Biochemist: Which surface of the target does this nanobody cover? The target is a thioredoxin-like fold domain-containing protein from Bacillota.

Target sequence: MKKVLMMIQESCPYCRQALRMMDELKEERPEYKAVEVKIVDENREKALADSLDYWYVPTYFVDGVKVHEGVPTMEKVRKVYEKALN

Starting nanobody: QVQLQESGGGLVQPGGSLRLSCAASGSIYRNDVMGWYRQAPGKQREPVAISLIRDTTEYAEPVKGRFTISRDNAQNKVYLQMNSLKPEDTAVYYCWLWGYAGRSESWGQGTQVTVSS

Computed backbone of the complex, before any changes:
């Protein structure tokens, strides 16, 4: 099971959308609940954010590899979970 | 840097309607988000209606079915049509923008809406 890092801002409406999509996906396929997603606000963890290669939020990394950056869709968020399950 | 200016607030009777307008000065881009927040005396500022891309809208539960947000990208304006107003809608209403590329918020100065007999 790969580790997922999600970089967000609290004020970001697209980040809220992505979080709702994650909840919907876990209802559709309970196996996704086993995937650990660390959710980090870039303004609270600035050193970590500065060390990562991204700009737009939300951004997902799976085992350190960027899988999605920017405006989310259900299919883009599903891909994050699929990559994490292997 | 985007500046936001609200208008259209005022005093209205319960059951009445108001239309708020917000004019944005500066550049507004495709993925930018605009919306309305409100703050009643002694309460925290709360989201009311948010307009995202692809005509996606989000409404706070107390205003669903009564308020409608709309956006005129050609004129850099966002509107809030408020119908069936109730005394609990009394608040200062703020225009709000979240800049996608800049990853930052902008706020208007607010317009008072008072719903009272």
């Amino acid at each position: 099971m790969k580790k997922v890092l999600m970089m967000i801002q609290e004020s970001c409406p697209y980040c809220r959308q992505a979080l709702r999509m994650m909840d919907e996906l876990k209802e559709e396929r309970p196996e996704y609940k086993a995937v650990e997603v660390k959710i980090v606000d870039e303004n609270r963890e600035k050193a970590l954010a500065d060390s990562l290669d991204y700009w737009y939020v939300p951004t997902y990394f799976v085992d350190g590899v960027k899988v999605h950056e920017g405006v989310p869709t259900m299919e883009k968020v599903r891909k994050v979970y699929e990559k994490a399950l292997n | 840097q985007v500046q936001l200016q609200e208008s259209g607030g005022g005093l209205v009777q319960p059951g009445g309607s108001l239309r708020l307008s917000c004019a944005a000065s500066g550049s507004i881009y495709r993925n930018d988000v605009m919306g309305w927040y409100r703050q009643a005396p002694g309460k925290q500022r709360e989201p009311v209606a948010i307009s995202l891309i692809r005509d996606t809208t989000e409404y706070a539960e107390p205003v669903k079915g009564r308020f409608t947000i709309s956006r005129d990208n050609a004129q850099n304006k966002v509107y809030l049509q408020m119908n069936s107003l109730k005394p609990e809608d009394t608040a200062v209403y703020y225009c709000w923008l979240w800049g996608y590329a800049g990853r930052s918020e902008s706020w208007g100065q607010g317009t008072q809406v008072t719903v009272s007999s």

Structural biologist: It covers a helical stretch bearing the target's Pro13, Tyr14, Arg16, Gln17 and Arg20, plus loops carrying Gln9, Ser11, Cys12, Glu42, Trp55, Tyr56, Val57, Gly70 and Val71. Numbering is sequential along each chain, with no antibody scheme. All structures and binding effects here are computed, not measured. Each candidate is compared with the template, the best design so far.

Biochemist: How does R103G+E105D, in the binder's CDR3, look for binding?

Structural biologist: Poor; predicted binding deteriorates. Arg103 forms a salt bridge with the target's Glu42 and both hydrogen-bonds to and lies against its Trp55. Glycine keeps only a backbone hydrogen bond to the target's Gln9. Asp105 gains a hydrogen bond to the target's Ser11, apparently too little compensation.

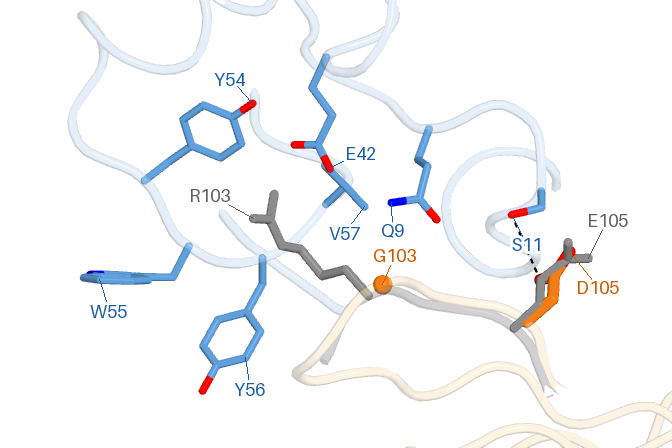
R103G+E105D near the target's Ser11, Glu42 and Trp55, with old side chains gray, new ones orange and target residues blue. Only one of the repeated predictions is pictured each time, with dashes for its possible hydrogen bonds; some don't hold up in repeat predictions, and the text doesn't count them.

Biochemist: Which direction does affinity move with L52Y+G99D?

Structural biologist: Upward, in the prediction, so this becomes the template. In CDR2, Tyr52 keeps leucine's contacts with the target's Pro13 and Tyr14, reaches Gln17 and hydrogen-bonds to the Pro13 backbone. That may outweigh the binder's Trp98 losing its hydrogen bonds. Position 99 makes no steady contact either way, but an indirect contribution is possible.

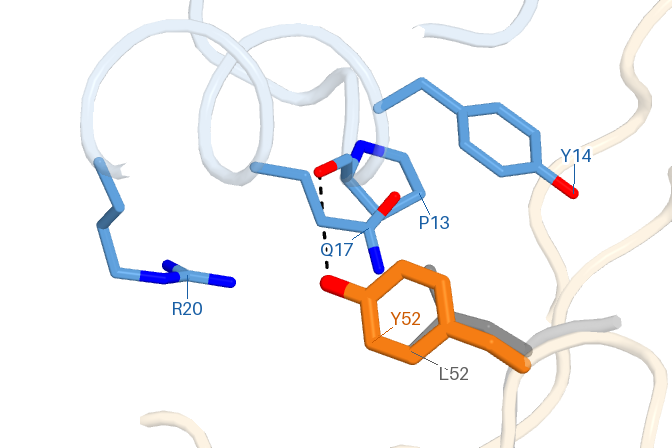
L52Y beside the target's Pro13, Tyr14 and Gln17.

Biochemist: What's E58Q+Y100V likely to do to binding?

Structural biologist: Likely diminish it greatly, and the complex cannot be modelled reliably. In the template, CDR2's Glu58 pairs with the target's Arg20, while CDR3's Tyr100 nestles among the target's Tyr14, Tyr56, Gly70 and Val71. Glutamine lacks the charge and valine the reach; either could matter.

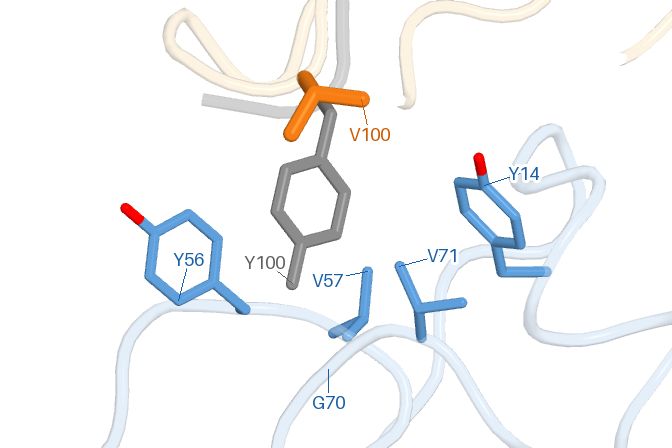
Y100V, overlaid on the template's pose, near the target's Tyr14, Tyr56 and Val71.

Biochemist: Does W98Q+E105L confer improved recognition of the target?

Structural biologist: No, predicted recognition worsens sharply, leaving the binder's placement uncertain. CDR3's Trp98 spreads its ring across the target's Gln9 and Ser11 through Tyr14, whereas Glu105 only grazes Ser11. Losing the broad ring is the likelier cause.

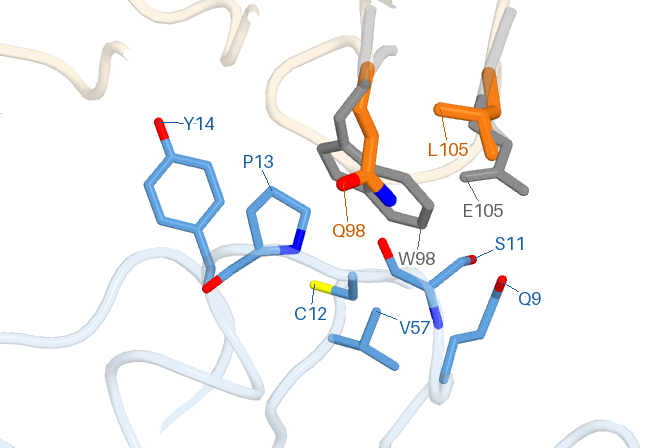
W98Q+E105L, overlaid on the template's pose, near the target's Ser11, Cys12 and Pro13.

Biochemist: How does W98D+A101M look?

Structural biologist: Very poor; predicted binding collapses, with no dependable pose. Aspartate would put a small, charged group where the binder's tryptophan covers the target's Cys12 and Pro13. CDR3's Ala101 bonds to the target's Trp55 through its backbone, which methionine could also do.

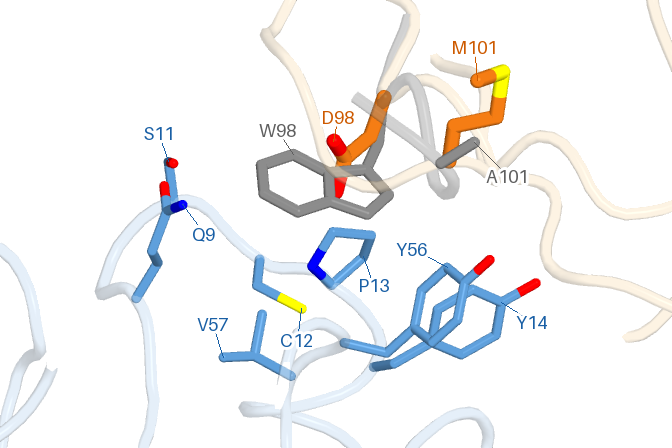
W98D+A101M, overlaid on the template's pose, near the target's Cys12, Pro13 and Tyr56.

Biochemist: Which way does affinity move with N31L+W96Q?

Structural biologist: Steeply downward in the prediction, and the docking is unclear. In the template, CDR1's Asn31 touches the target's Val71 and makes a backbone hydrogen bond to Tyr14. CDR3's Trp96 rests against the target's Pro13. Aromatic rings suit proline, so glutamine may serve poorly, but the edits cannot be separated.

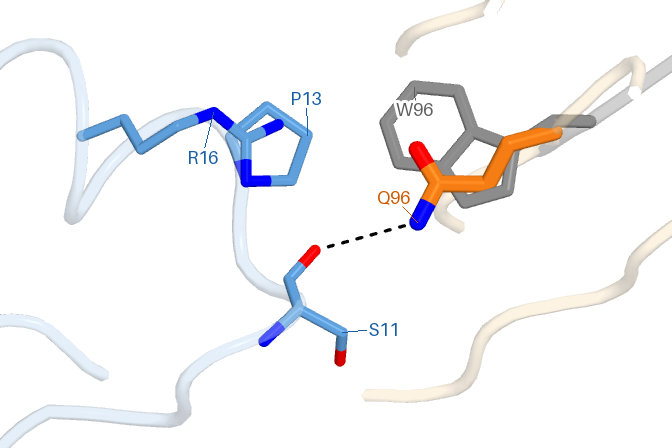
W96Q near the target's Ser11, Pro13 and Arg16.

Biochemist: What's T56S+R103K likely to do?

Structural biologist: Likely enhance binding, and both edits enter the template. Lys103 preserves arginine's links to the target's Gln9, Glu42 and Trp55 and adds contact with Val57. The slimmer cation may fit better, though the binder's Trp98 loses touch with the target's Tyr14. CDR2's Ser56, like threonine, only skims the target's Gln17.

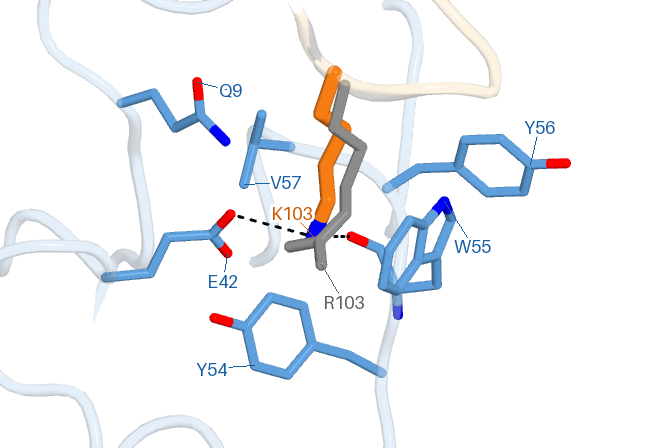
R103K among the target's Glu42, Trp55 and Val57.

Biochemist: Does Y100S+A101S improve recognition?

Structural biologist: No, predicted recognition worsens greatly. Ser100 merely brushes the target's Tyr14 and Tyr56, giving up tyrosine's contacts with Gly70 and Val71, including the hydrogen bond to the Val71 backbone. Ser101 retains its backbone bond to the target's Trp55, which points to the missing ring.

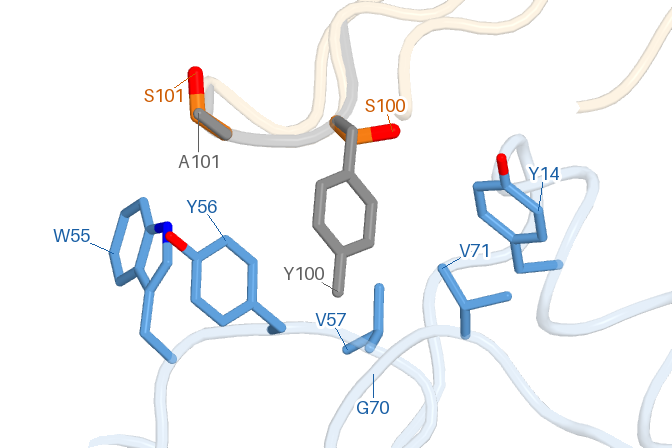
Y100S+A101S near the target's Tyr14, Trp55, Tyr56 and Val71.

Biochemist: How does N31G+S56M look for binding?

Structural biologist: Poor; modelled binding deteriorates. Gly31 keeps the backbone bond to the target's Tyr14 but loses asparagine's contact with Val71, and may loosen CDR1. Met56 remains as marginal as serine at the target's Gln17.

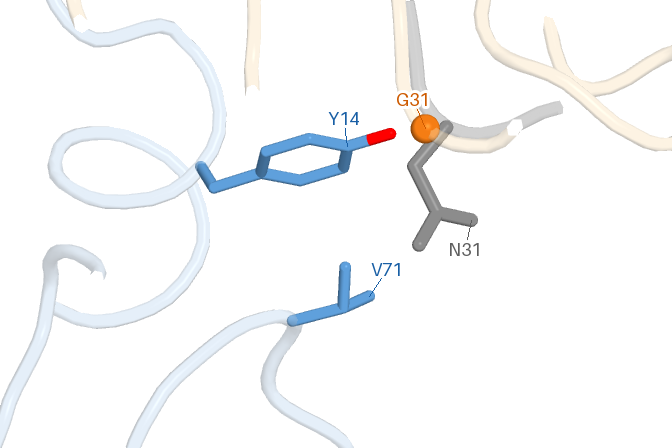
N31G beside the target's Tyr14 and Val71.

Biochemist: Where does affinity go with Y52I+A101M?

Structural biologist: Nowhere; predicted affinity stays about level, and the template stands. Ile52 still meets the target's Pro13, Tyr14 and Gln17, without tyrosine's hydrogen bond. Met101 keeps its backbone bond and adds contact with the target's Tyr56, while the binder's Trp98 regains some contacts. Gains and losses may cancel. Tolerance of methionine here also implicates Asp98 in the earlier W98D+A101M result.

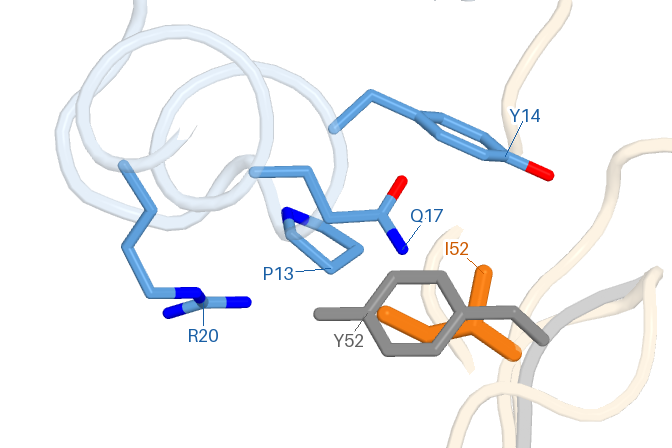
Y52I beside the target's Pro13, Tyr14 and Gln17.

Biochemist: What's E58N+W98H likely to do to binding?

Structural biologist: Likely diminish it severely; no trustworthy arrangement emerges. Asparagine cannot form the binder's salt bridge to the target's Arg20. Histidine is aromatic but offers less surface than tryptophan to the target's Cys12 and Pro13. Either loss might suffice.

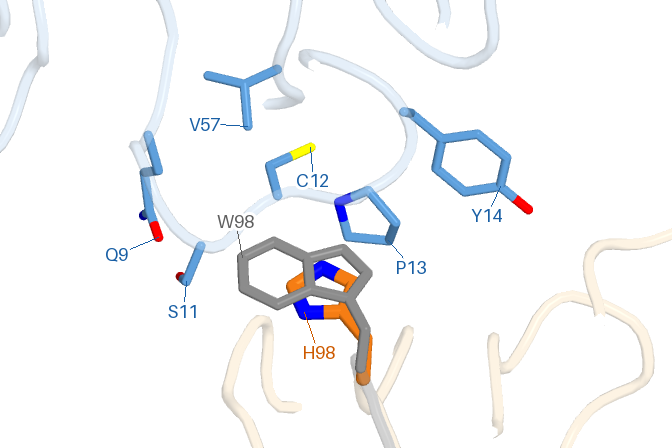
W98H, overlaid on the template's pose, near the target's Ser11, Cys12 and Pro13.

Biochemist: Does V33I+W96Y confer better recognition?

Structural biologist: No, predicted recognition is far worse. Yet CDR1's Ile33 touches the target's Pro13 and Tyr14 as valine does, and Tyr96 still meets Pro13. The binder's Trp98 slips away from the target's Gln9, but the contacts don't explain so large a drop.

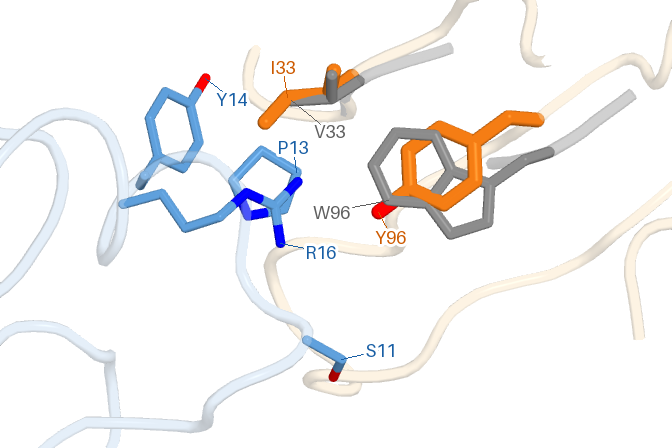
V33I+W96Y around the target's Pro13 and Tyr14.

Biochemist: How does Y100L+K103R look?

Structural biologist: Very poor; predicted binding falls away and the pose is unresolved. Arg103 pairs with the target's Glu42 in earlier templates, so suspicion falls mainly on Leu100. It is hydrophobic but has neither tyrosine's flat ring nor a hydroxyl to offer the target's Val71 backbone.

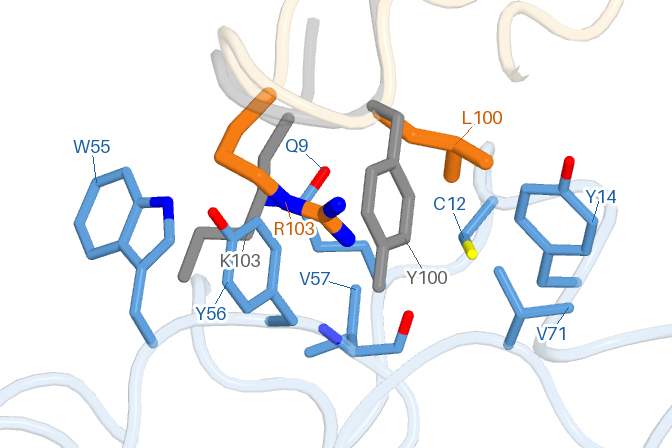
Y100L+K103R, overlaid on the template's pose, near the target's Tyr14, Trp55 and Val71.

Biochemist: Which direction does affinity take with E58Q+K103S?

Structural biologist: Far downward, as computed, with no convincing complex. The edits remove the charges that pair with the target's Arg20 and Glu42. Serine is also too short to replace lysine against the target's Trp55 and Val57.

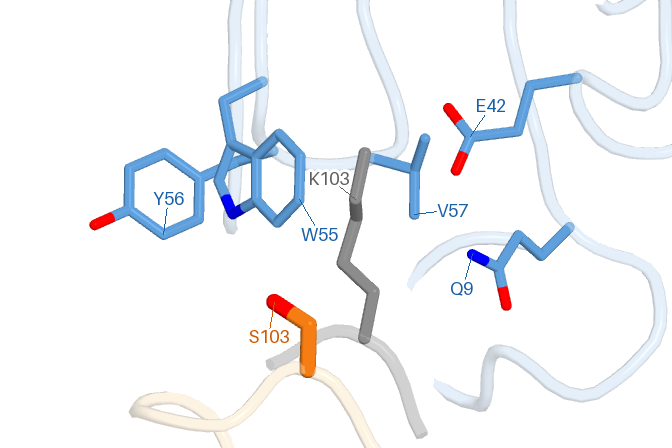
K103S, overlaid on the template's pose, near the target's Glu42, Trp55 and Val57.

Biochemist: What's V33T+E58Y likely to do?

Structural biologist: Likely diminish binding drastically, and the binder's position is doubtful. Threonine matches valine's shape but would bring a hydroxyl to a nonpolar contact with the target's Pro13 and Tyr14. Tyr58 forfeits the charge facing the target's Arg20. Both are plausible causes.

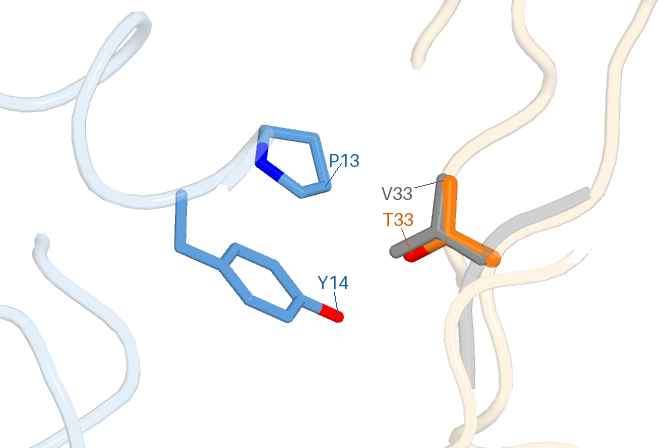
V33T, overlaid on the template's pose, beside the target's Pro13 and Tyr14.

Biochemist: Does V33F+I53V improve recognition?

Structural biologist: No, predicted recognition worsens greatly, without a credible pose. Phenylalanine may crowd the space where Val33 meets the target's Pro13 and Tyr14. CDR2's Ile53 has only faint contact with the target's Tyr14 and Val71, so shortening it seems less important.

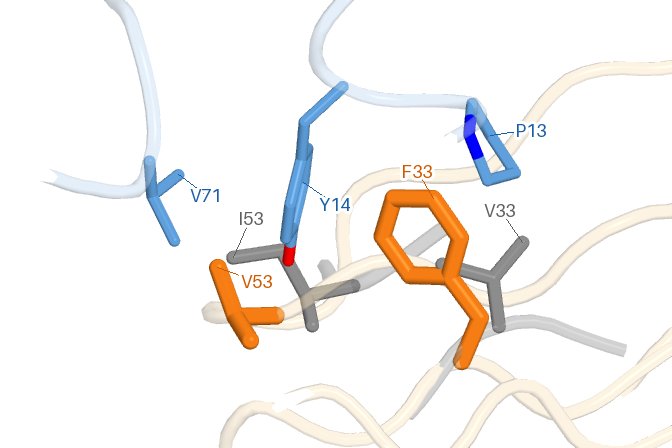
V33F+I53V near the target's Pro13, Tyr14 and Val71.

Biochemist: How does Y52L+Y100W look for binding?

Structural biologist: Very poor; predicted binding deteriorates sharply. Leu52 holds only the target's Tyr14, losing Pro13 and Gln17. Trp100 keeps tyrosine's neighbours but not its hydrogen bond to the target's Val71 backbone. Both positions lose a bond, suggesting that ring bulk alone is insufficient.

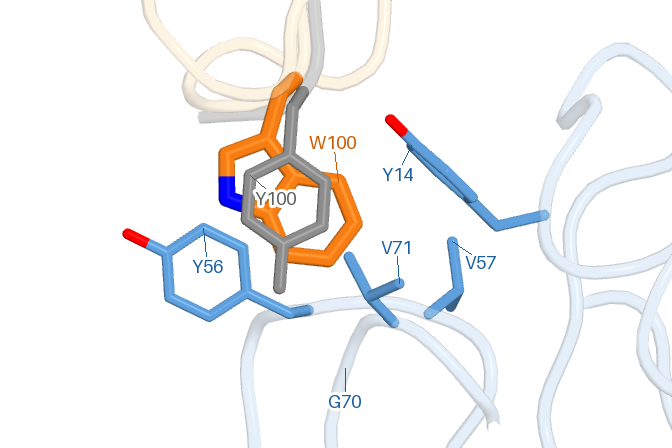
Y100W among the target's Tyr14, Tyr56, Gly70 and Val71.

Biochemist: Which design comes out best overall?

Structural biologist: The template carrying L52Y+T56S+G99D+R103K. It is predicted to bind far better than the starting nanobody, with a confidently modelled interface.

Final sequence: QVQLQESGGGLVQPGGSLRLSCAASGSIYRNDVMGWYRQAPGKQREPVAISYIRDSTEYAEPVKGRFTISRDNAQNKVYLQMNSLKPEDTAVYYCWLWDYAGKSESWGQGTQVTVSS

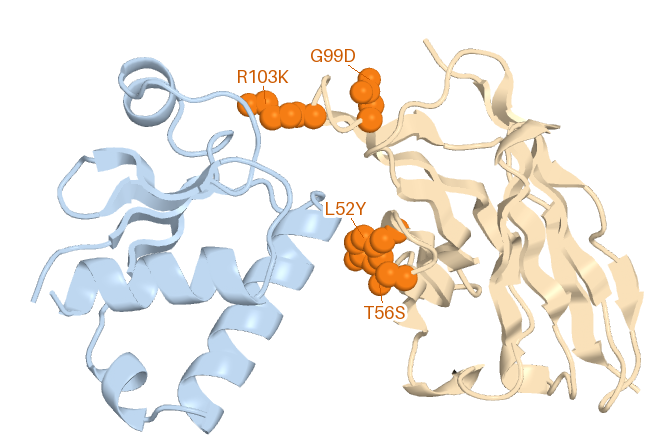
The final complex, with the target pale blue, the binder pale orange and side chains that differ from the start as orange spheres.

Biochemist: So what does this target want from a binder?

Structural biologist: The predictions favor close, largely aromatic cover of the target's Pro13 and Tyr14. On the binder, that means Trp96 and Trp98, a compact Val33, and a residue at 52 that reaches the target's Gln17: tyrosine, or isoleucine when accompanied by Met101. They also favor the binder's Tyr100, which combines a ring with a hydrogen bond to the target's Val71 backbone, and Asn31 touching that same valine.

Complementary charges flank this core: the binder's Glu58 for the target's Arg20, and a long cation at 103, lysine in the best design, for the target's Glu42 and Trp55. The binder's position 101 bonds through its backbone and appears more permissive.

Because the edits come in pairs, individual roles remain inferences. Still, the predictions argue against neutralizing either charge, shrinking the binder's rings at 96, 98 or 100, trading Tyr100 for tryptophan, or making position 33 larger or polar.